# Mutating an antibody Fv against an S23 ribosomal protein

The target, an S23 ribosomal protein from Prevotellaceae: MNSKDYTFCFESIIAWQKAHAFVLLVYQITKLFPDEERFGLTSQFRRAAVSIEANIAEGYKKVGRQDKLRFMNIAQGSLEECRDYIILSRDLNYINRDQFHLLYDSITEASKLLNAYCNGIINNRALEQKI

The starting Fv: VH: EVQLVQSGAEVKKPGESLKISCKGSGYTSDFYSTGWVRQMPGKGLEWMGIIYVHDNDIRYSPSFQGQVTISADKSITTAYLQWSSLKASDTAMYYCARRPLITRFDNSLLWGQGTLVTVSS VL: DIVMTQTPLSSPVTLGQPASISCRSSQSLVTEFGYNFLSWLQQRPGQPPRLLIYEGSNRKSGVPDRFSGSGAGTDFTLKISRVEAEDVGVYYCMQEKQHPHTFGGGTKVEIK

Predicted starting complex, target first:
Amino acid sequence: MNSKDYTFCFESIIAWQKAHAFVLLVYQITKLFPDEERFGLTSQFRRAAVSIEANIAEGYKKVGRQDKLRFMNIAQGSLEECRDYIILSRDLNYINRDQFHLLYDSITEASKLLNAYCNGIINNRALEQKI
Amino acid sequence: EVQLVQSGAEVKKPGESLKISCKGSGYTSDFYSTGWVRQMPGKGLEWMGIIYVHDNDIRYSPSFQGQVTISADKSITTAYLQWSSLKASDTAMYYCARRPLITRFDNSLLWGQGTLVTVSS
Amino acid sequence: DIVMTQTPLSSPVTLGQPASISCRSSQSLVTEFGYNFLSWLQQRPGQPPRLLIYEGSNRKSGVPDRFSGSGAGTDFTLKISRVEAEDVGVYYCMQEKQHPHTFGGGTKVEIK
């Protein structure tokens, strides 16, 4: 067989994949926001969204369950911050009905997968011992 | 601006297969849905199903589940409706309806011109 | 499935007089997020449908202001304040709150 060594990579984490899809969606929709929000809500929303996936990726390389969970908790917090921004964007009339539901469904999926990933870390003590 | 162009009218015999198309122009985002609607001669509108292209999520009306296949080729912004074996009762006008989901236009539900399908022996 | 019941089936109207079309849904079309999922479509003879009213009461760009939509929850009304010859056709309500999307049975507006 080839010398292909598929190294462990955070891209294989389903929670990261769903968070990444949400980030891409946030960037697409926030392009429609008023220019006056460029350094306001547009910037804040994008930064919070990116923080979700970035903390999943950072936690991937941490040794020990507690360290991994610390970064997952930061990701969870940034995810809820994004829920707030979706609601705010609706109430400011920056997004329409379809855009609201597109964002809401995407973040809900990311939240489910992140919670499942956290549960896997809590319950998989063998992976921690092998490090 | 998005425009929808459907494939031309079809005359078929029972048992034949058919695939009709709905192509968007002037649109470059993967974030849209395309629904299919049947209108039998002299009758109202019947929703057949929808595809959300960005994540390939396909939903059928129970009346059409297993009767047709909805698909899309996002590289050419085209959605398809297909039958493996046509029946005379499939004779109808078929419309596609597209909703671009990420656009500056606040409301956009665009309709194709329709494809007349005639199935007779 | 959300059932959409539309009345009347036919609305013959004297030119210049008002027309009113009713649509009732079997479930509320306004969600906990405050969005309305009711649309009104117009289908002129020999043409595809086109969007007239979205989210219950908002006119699509280019639709004359003689068309108005009202109602919320389960009861909706499309009004044409002064029917013109170009308004002849069949009008449908449509819900997009849940799959399958469903249409009302249609109301034919015609000049008598």

Residues are numbered sequentially along each chain, not by an antibody scheme. All structures and binding outcomes here came from computation, and none was measured.

The site was mostly helical. Target L25, I29, L32 and L102 offered hydrophobic surface to the heavy chain, while target R90, F100, H101 and Y104 met aromatic residues of CDR-L1. Two neighbouring target charges formed salt bridges, R97 with light E96 and D98 with heavy R99.

## Variant 1

Mutating D to R at heavy position 106 was predicted to weaken binding greatly. Heavy D106, in CDR-H3, had only grazed target N96. The variant could not be placed reliably on the target, so no new contacts were available to explain the loss. The start remained the running best.

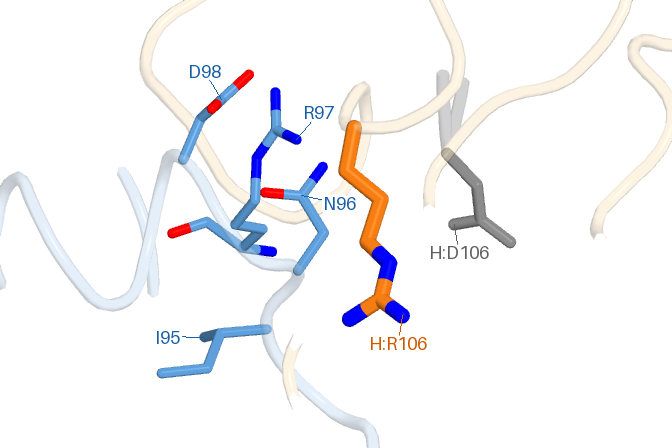
Heavy D to R at position 106, overlaid on the earlier pose, with the old side chain gray, the new one orange and target I95, N96, R97 and D98 blue. Here and below, any dashes link polar atoms that lie close in one sampled model; the discussion ignores those that don't recur across predictions.

## Variant 2

Two light mutations, F to K at position 33 and E to W at position 96, were together computed to be highly unfavorable. Light F33 had rested against target F100 and Y104 and made a backbone hydrogen bond to target R90, while light E96 had paired with target R97.

No dependable pose emerged. Losing either the aromatic packing or the salt bridge could have been responsible, and both mutations were dropped.

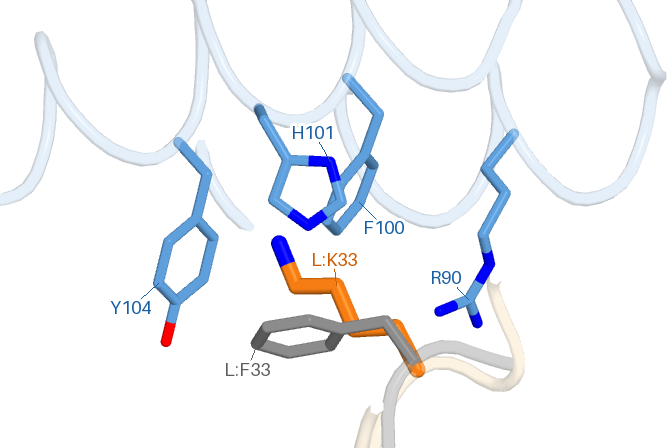
Light F to K at position 33, overlaid on the earlier pose beside target R90, F100, H101 and Y104.

## Variant 3

Combining L to T at heavy position 101 with F to E at light position 37 was predicted to weaken binding sharply. Heavy L101 had lain against target D98 and L102, and light F37 against target R97 and H101.

The new binding geometry was uncertain. Both mutations replaced nonpolar surface with a smaller, polar group, which may have loosened the packing. Neither was kept.

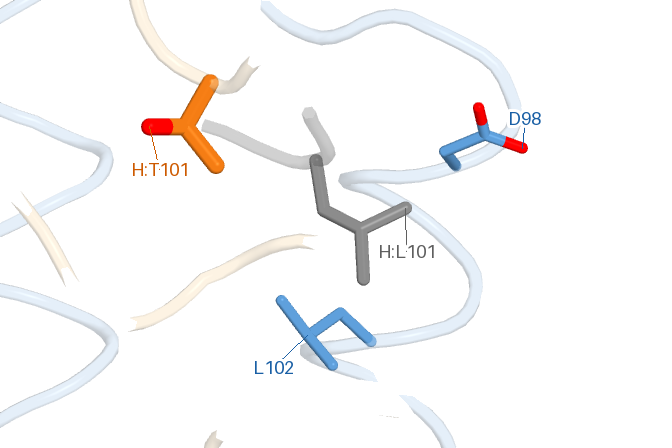
Heavy L to T at position 101, superimposed on the earlier pose near target D98 and L102.

## Variant 4

Changing F to E at heavy position 105 was computed to be favorable, and this variant became the running best. Both residues merely brushed target N96, and nearby heavy I102 lost its contact with target L102.

These contacts did not explain the gain. Glutamate may have suited a position with little target surface to cover, or it may have shifted CDR-H3.

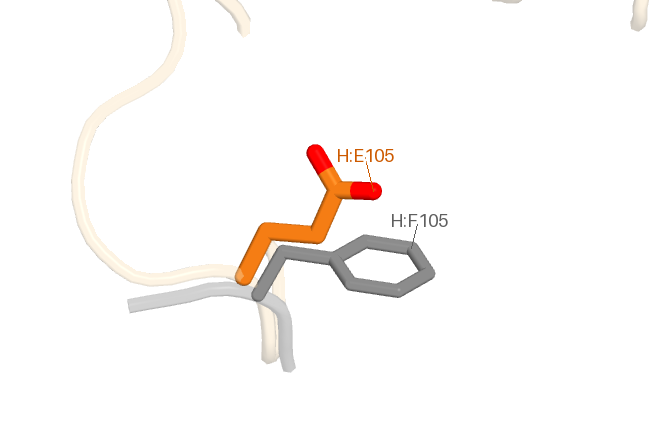
Heavy F to E at position 105, with no target residue near enough to be drawn.

## Variant 5

Replacing T with D at heavy position 103 was computed to be strongly unfavorable and was not retained. Heavy T103 had made a backbone hydrogen bond to target Q99, and the variant had no trustworthy pose. Even a backbone bond can depend on the side chain, and swapping a branched, neutral residue for a charged one may have disturbed the local loop shape.

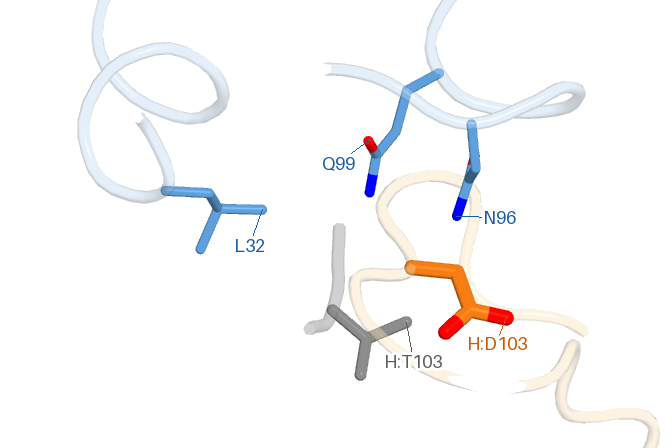
Heavy T to D at position 103, laid over the earlier pose with target L32, N96 and Q99.

## Variant 6

E to N at heavy position 105, together with F to E at light position 37, was predicted to weaken binding severely. Heavy E105 had made only glancing contact with target N96, whereas light F37 had packed against target R97 and H101.

The complex could not be modelled with confidence. Loss of the light F37 ring, shared with variant 3, was the likelier cause, although neither variant isolated it. The running best stood.

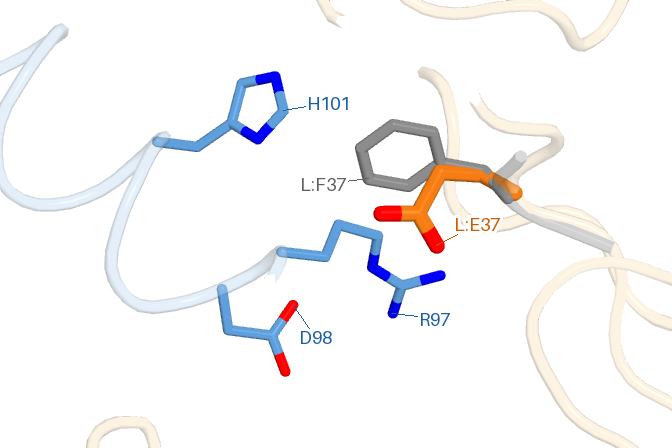
Light F to E at position 37, overlaid on the earlier pose beside target R97, D98 and H101.

## Variant 7

Pairing I to T at heavy position 102 with F to E at light position 37 was computed to be very unfavorable, and both were discarded. Heavy I102 had nestled against target Q28, I29 and L32, a largely hydrophobic patch that threonine would probably suit less well.

Again the pose was unresolved. Three different partner mutations had now fared badly alongside light E37, strengthening the suspicion that the ring against target R97 and H101 mattered.

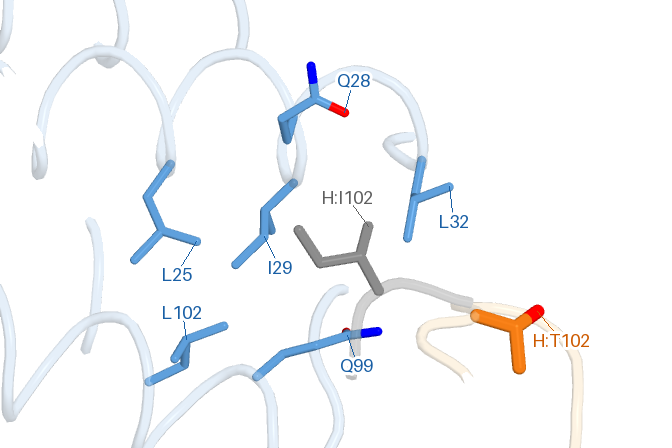
Heavy I to T at position 102, superimposed on the earlier pose among target L25, Q28, I29, L32, Q99 and L102.

## Variant 8

D to R at heavy position 106, combined with T to D at light position 31, was predicted to strengthen binding greatly. Both joined heavy E105 in the running best.

Where heavy D106 had skimmed target N96, heavy R106 packed against it and hydrogen-bonded to the backbone of target N93 and I95. Arginine's long reach and several donors suit the exposed carbonyls of a loop. Light D31 turned a marginal contact with target H101 into a hydrogen bond, while heavy I102 lost its packing against target I29.

The same arginine had fared badly in variant 1, so its effect apparently depended on context. Heavy E105, light D31 or both could have made the difference, and neither new mutation could take the credit alone.

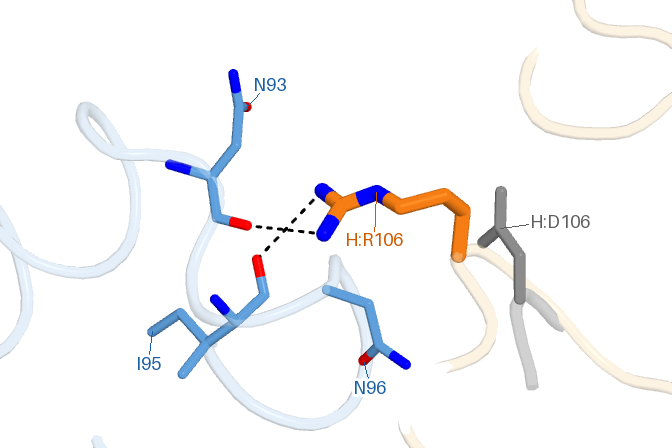
Heavy D to R at position 106, with target N93, I95 and N96.

## Variant 9

Reversing a charge, R to E at heavy position 104, was computed to be highly unfavorable. Heavy R104 had packed against target L32 and hydrogen-bonded to its backbone. Glutamate, whose side chain cannot donate such a bond, scarcely reached that residue.

Hydrogen bonds from heavy L101 to target Q99 and from heavy R106 to target I95 also disappeared. Heavy I102 traded target L32 for I29, and light F33 gained contact with target H101. The pattern suggested a wider shift in CDR-H3, and the variant was set aside.

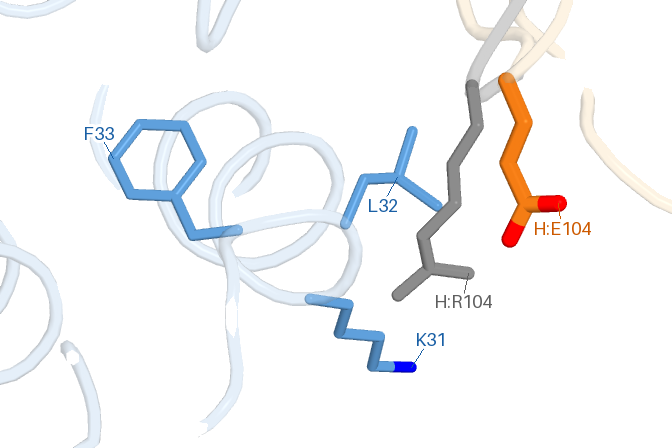
Heavy R to E at position 104, with target K31, L32 and F33.

## Variant 10

Mutating L to H at heavy position 101 was predicted to weaken binding by a wide margin, so leucine stayed. In the running best, heavy L101 had made a backbone hydrogen bond to target Q99. The histidine variant gave no reliable pose, but a rigid, polar ring may have fitted poorly so near target L102.

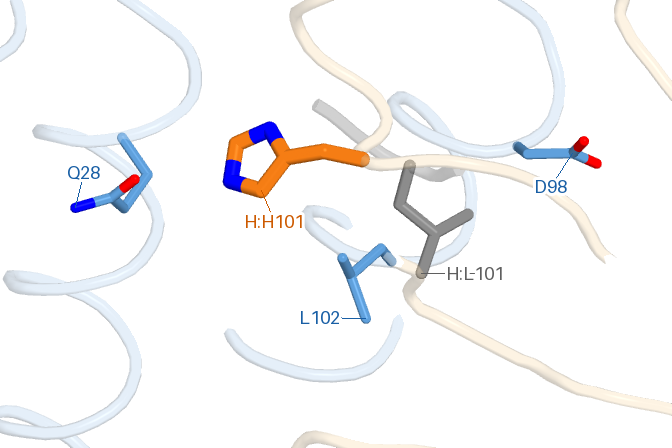
Heavy L to H at position 101, laid over the earlier pose with target Q28, D98 and L102.

## Variant 11

Two heavy mutations, F to Y at position 31 and R to E at position 104, were computed to be favorable together and were carried forward. Heavy F31, in CDR-H1, had contacted target L25, Q28 and L102, and tyrosine kept the first two. Heavy E104 again gave up arginine's packing and hydrogen bond at target L32.

This variant differed from variant 9 only by the tyrosine, so the added hydroxyl made the difference in that background. No new bond accounted for it, although a more polar ring may have suited the surroundings of target Q28.

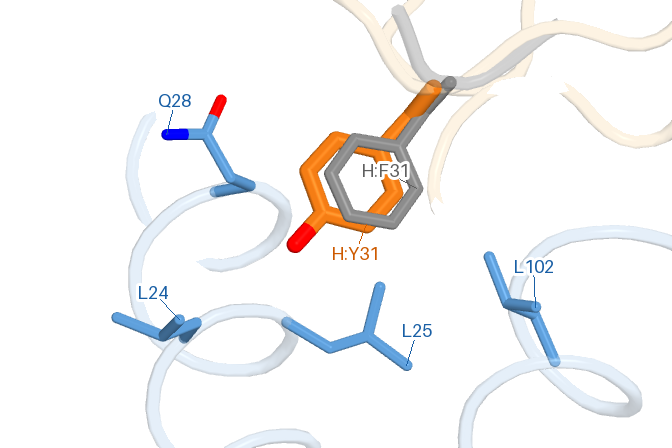
Heavy F to Y at position 31, with target L24, L25, Q28 and L102.

## Variant 12

H to Y at heavy position 54, along with E to Y at light position 55, was predicted to weaken binding drastically. Heavy H54 had been at the fringe of target L102, and light E55 had sat against target R97.

The variant's placement was uncertain. Removing an acid beside the target arginine or adding bulk at either position might have been the cause. Neither tyrosine was adopted.

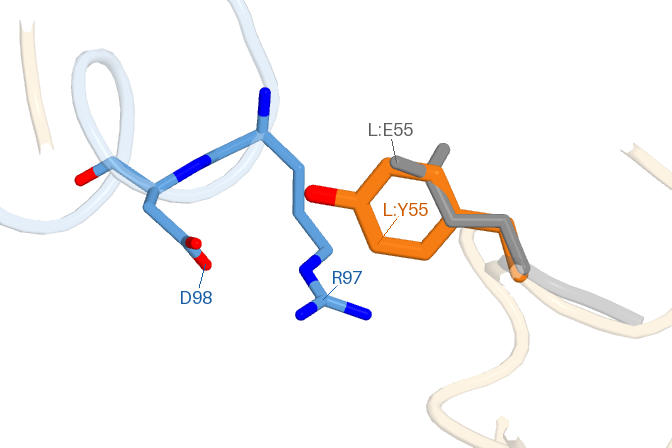
Light E to Y at position 55, overlaid on the earlier pose near target R97 and D98.

## Variant 13

Changing N to Q at heavy position 107 was computed to be unfavorable, though less so than the earlier losses. Asparagine had lightly touched target R97, and the longer glutamine grazed both target R97 and D98. Such faint contacts offered no clear explanation, and the running best kept asparagine.

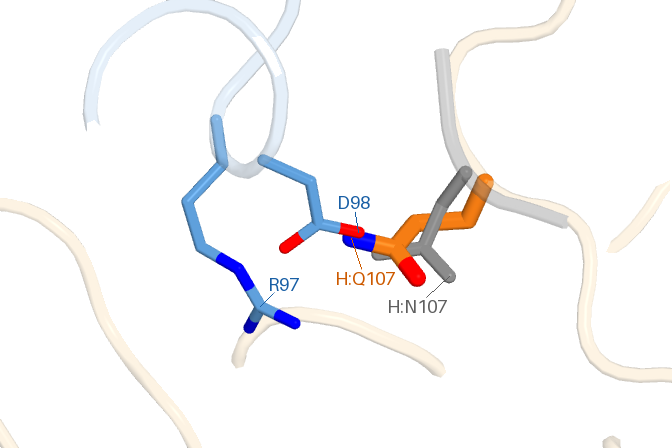
Heavy N to Q at position 107, with target R97 and D98.

## Variant 14

Y to F at heavy position 31, combined with L to W at heavy position 101, was predicted to weaken binding greatly. Heavy F31 contacted target L25 and L102, where tyrosine had contacted L25 and Q28. Heavy W101 preserved leucine's backbone bond to target Q99 and packing against target L102, and added target D98.

Light E96 regained a salt bridge with target R97, but heavy I102 lost target Q28 and L32, and heavy R106 lost its bond to target N93. The bulky indole may have displaced the loop. However, the variant also restored the heavy F31 and E104 pairing of variant 9, so tryptophan could not be blamed alone. Neither mutation was kept.

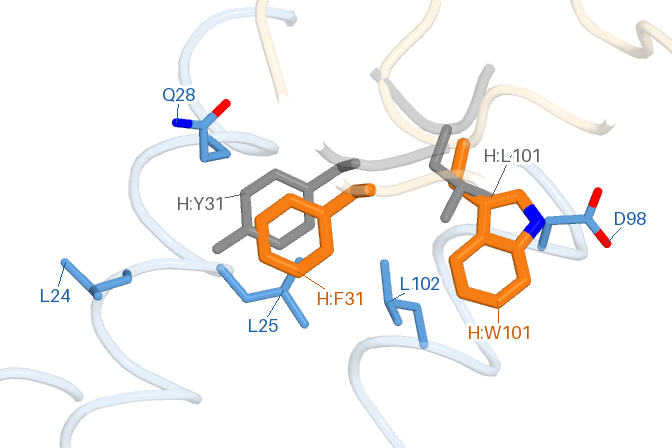
Heavy L to W at position 101 and Y to F at position 31, with target L24, L25, Q28, D98 and L102.

## The best design and what the target favored

Variant 11 was the best overall: VH: EVQLVQSGAEVKKPGESLKISCKGSGYTSDYYSTGWVRQMPGKGLEWMGIIYVHDNDIRYSPSFQGQVTISADKSITTAYLQWSSLKASDTAMYYCARRPLITEERNSLLWGQGTLVTVSS VL: DIVMTQTPLSSPVTLGQPASISCRSSQSLVDEFGYNFLSWLQQRPGQPPRLLIYEGSNRKSGVPDRFSGSGAGTDFTLKISRVEAEDVGVYYCMQEKQHPHTFGGGTKVEIK

It carried heavy Y31, E104, E105 and R106 and light D31. Its interface was modelled with confidence, and it was predicted to bind far more strongly than the start.

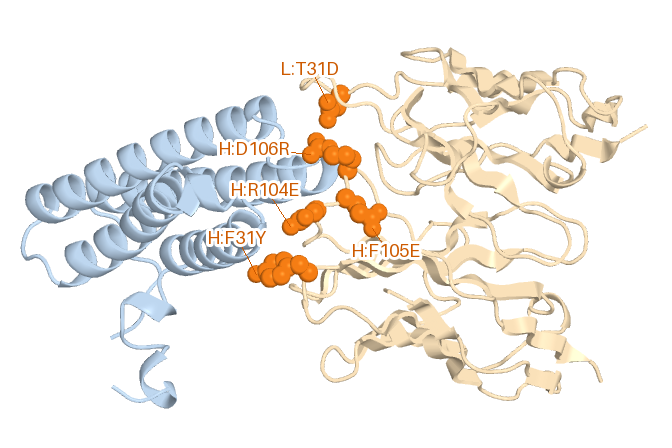
The whole final complex, with the target pale blue, the binder pale orange and side chains that differ from the start as orange spheres.

On the light chain, the predictions favored aromatic rings at positions 33, 35 and 37, together covering target R90, R97, F100, H101 and Y104. They also favored a hydrogen-bonding partner for target H101 at light position 31 and an acid beside target R97 at light position 55.

On the heavy chain, they favored aliphatic residues at positions 101 and 102 against target L102, Q28 and L32, and threonine at position 103, with its backbone bond to target Q99. Heavy R99 paired with target D98 but, like light Y35, was never varied. Two preferences were conditional: heavy R106 against the backbone of target N93 and I95 was favored in the company of heavy E105 and light D31, and heavy E104 only with heavy Y31.

The predictions argued against aspartate at heavy position 103, histidine at heavy position 101 and glutamine at heavy position 107. Less directly, the paired mutations warned against trading the light chain's aromatic rings for charges, or its acids near target R97 for bulky rings.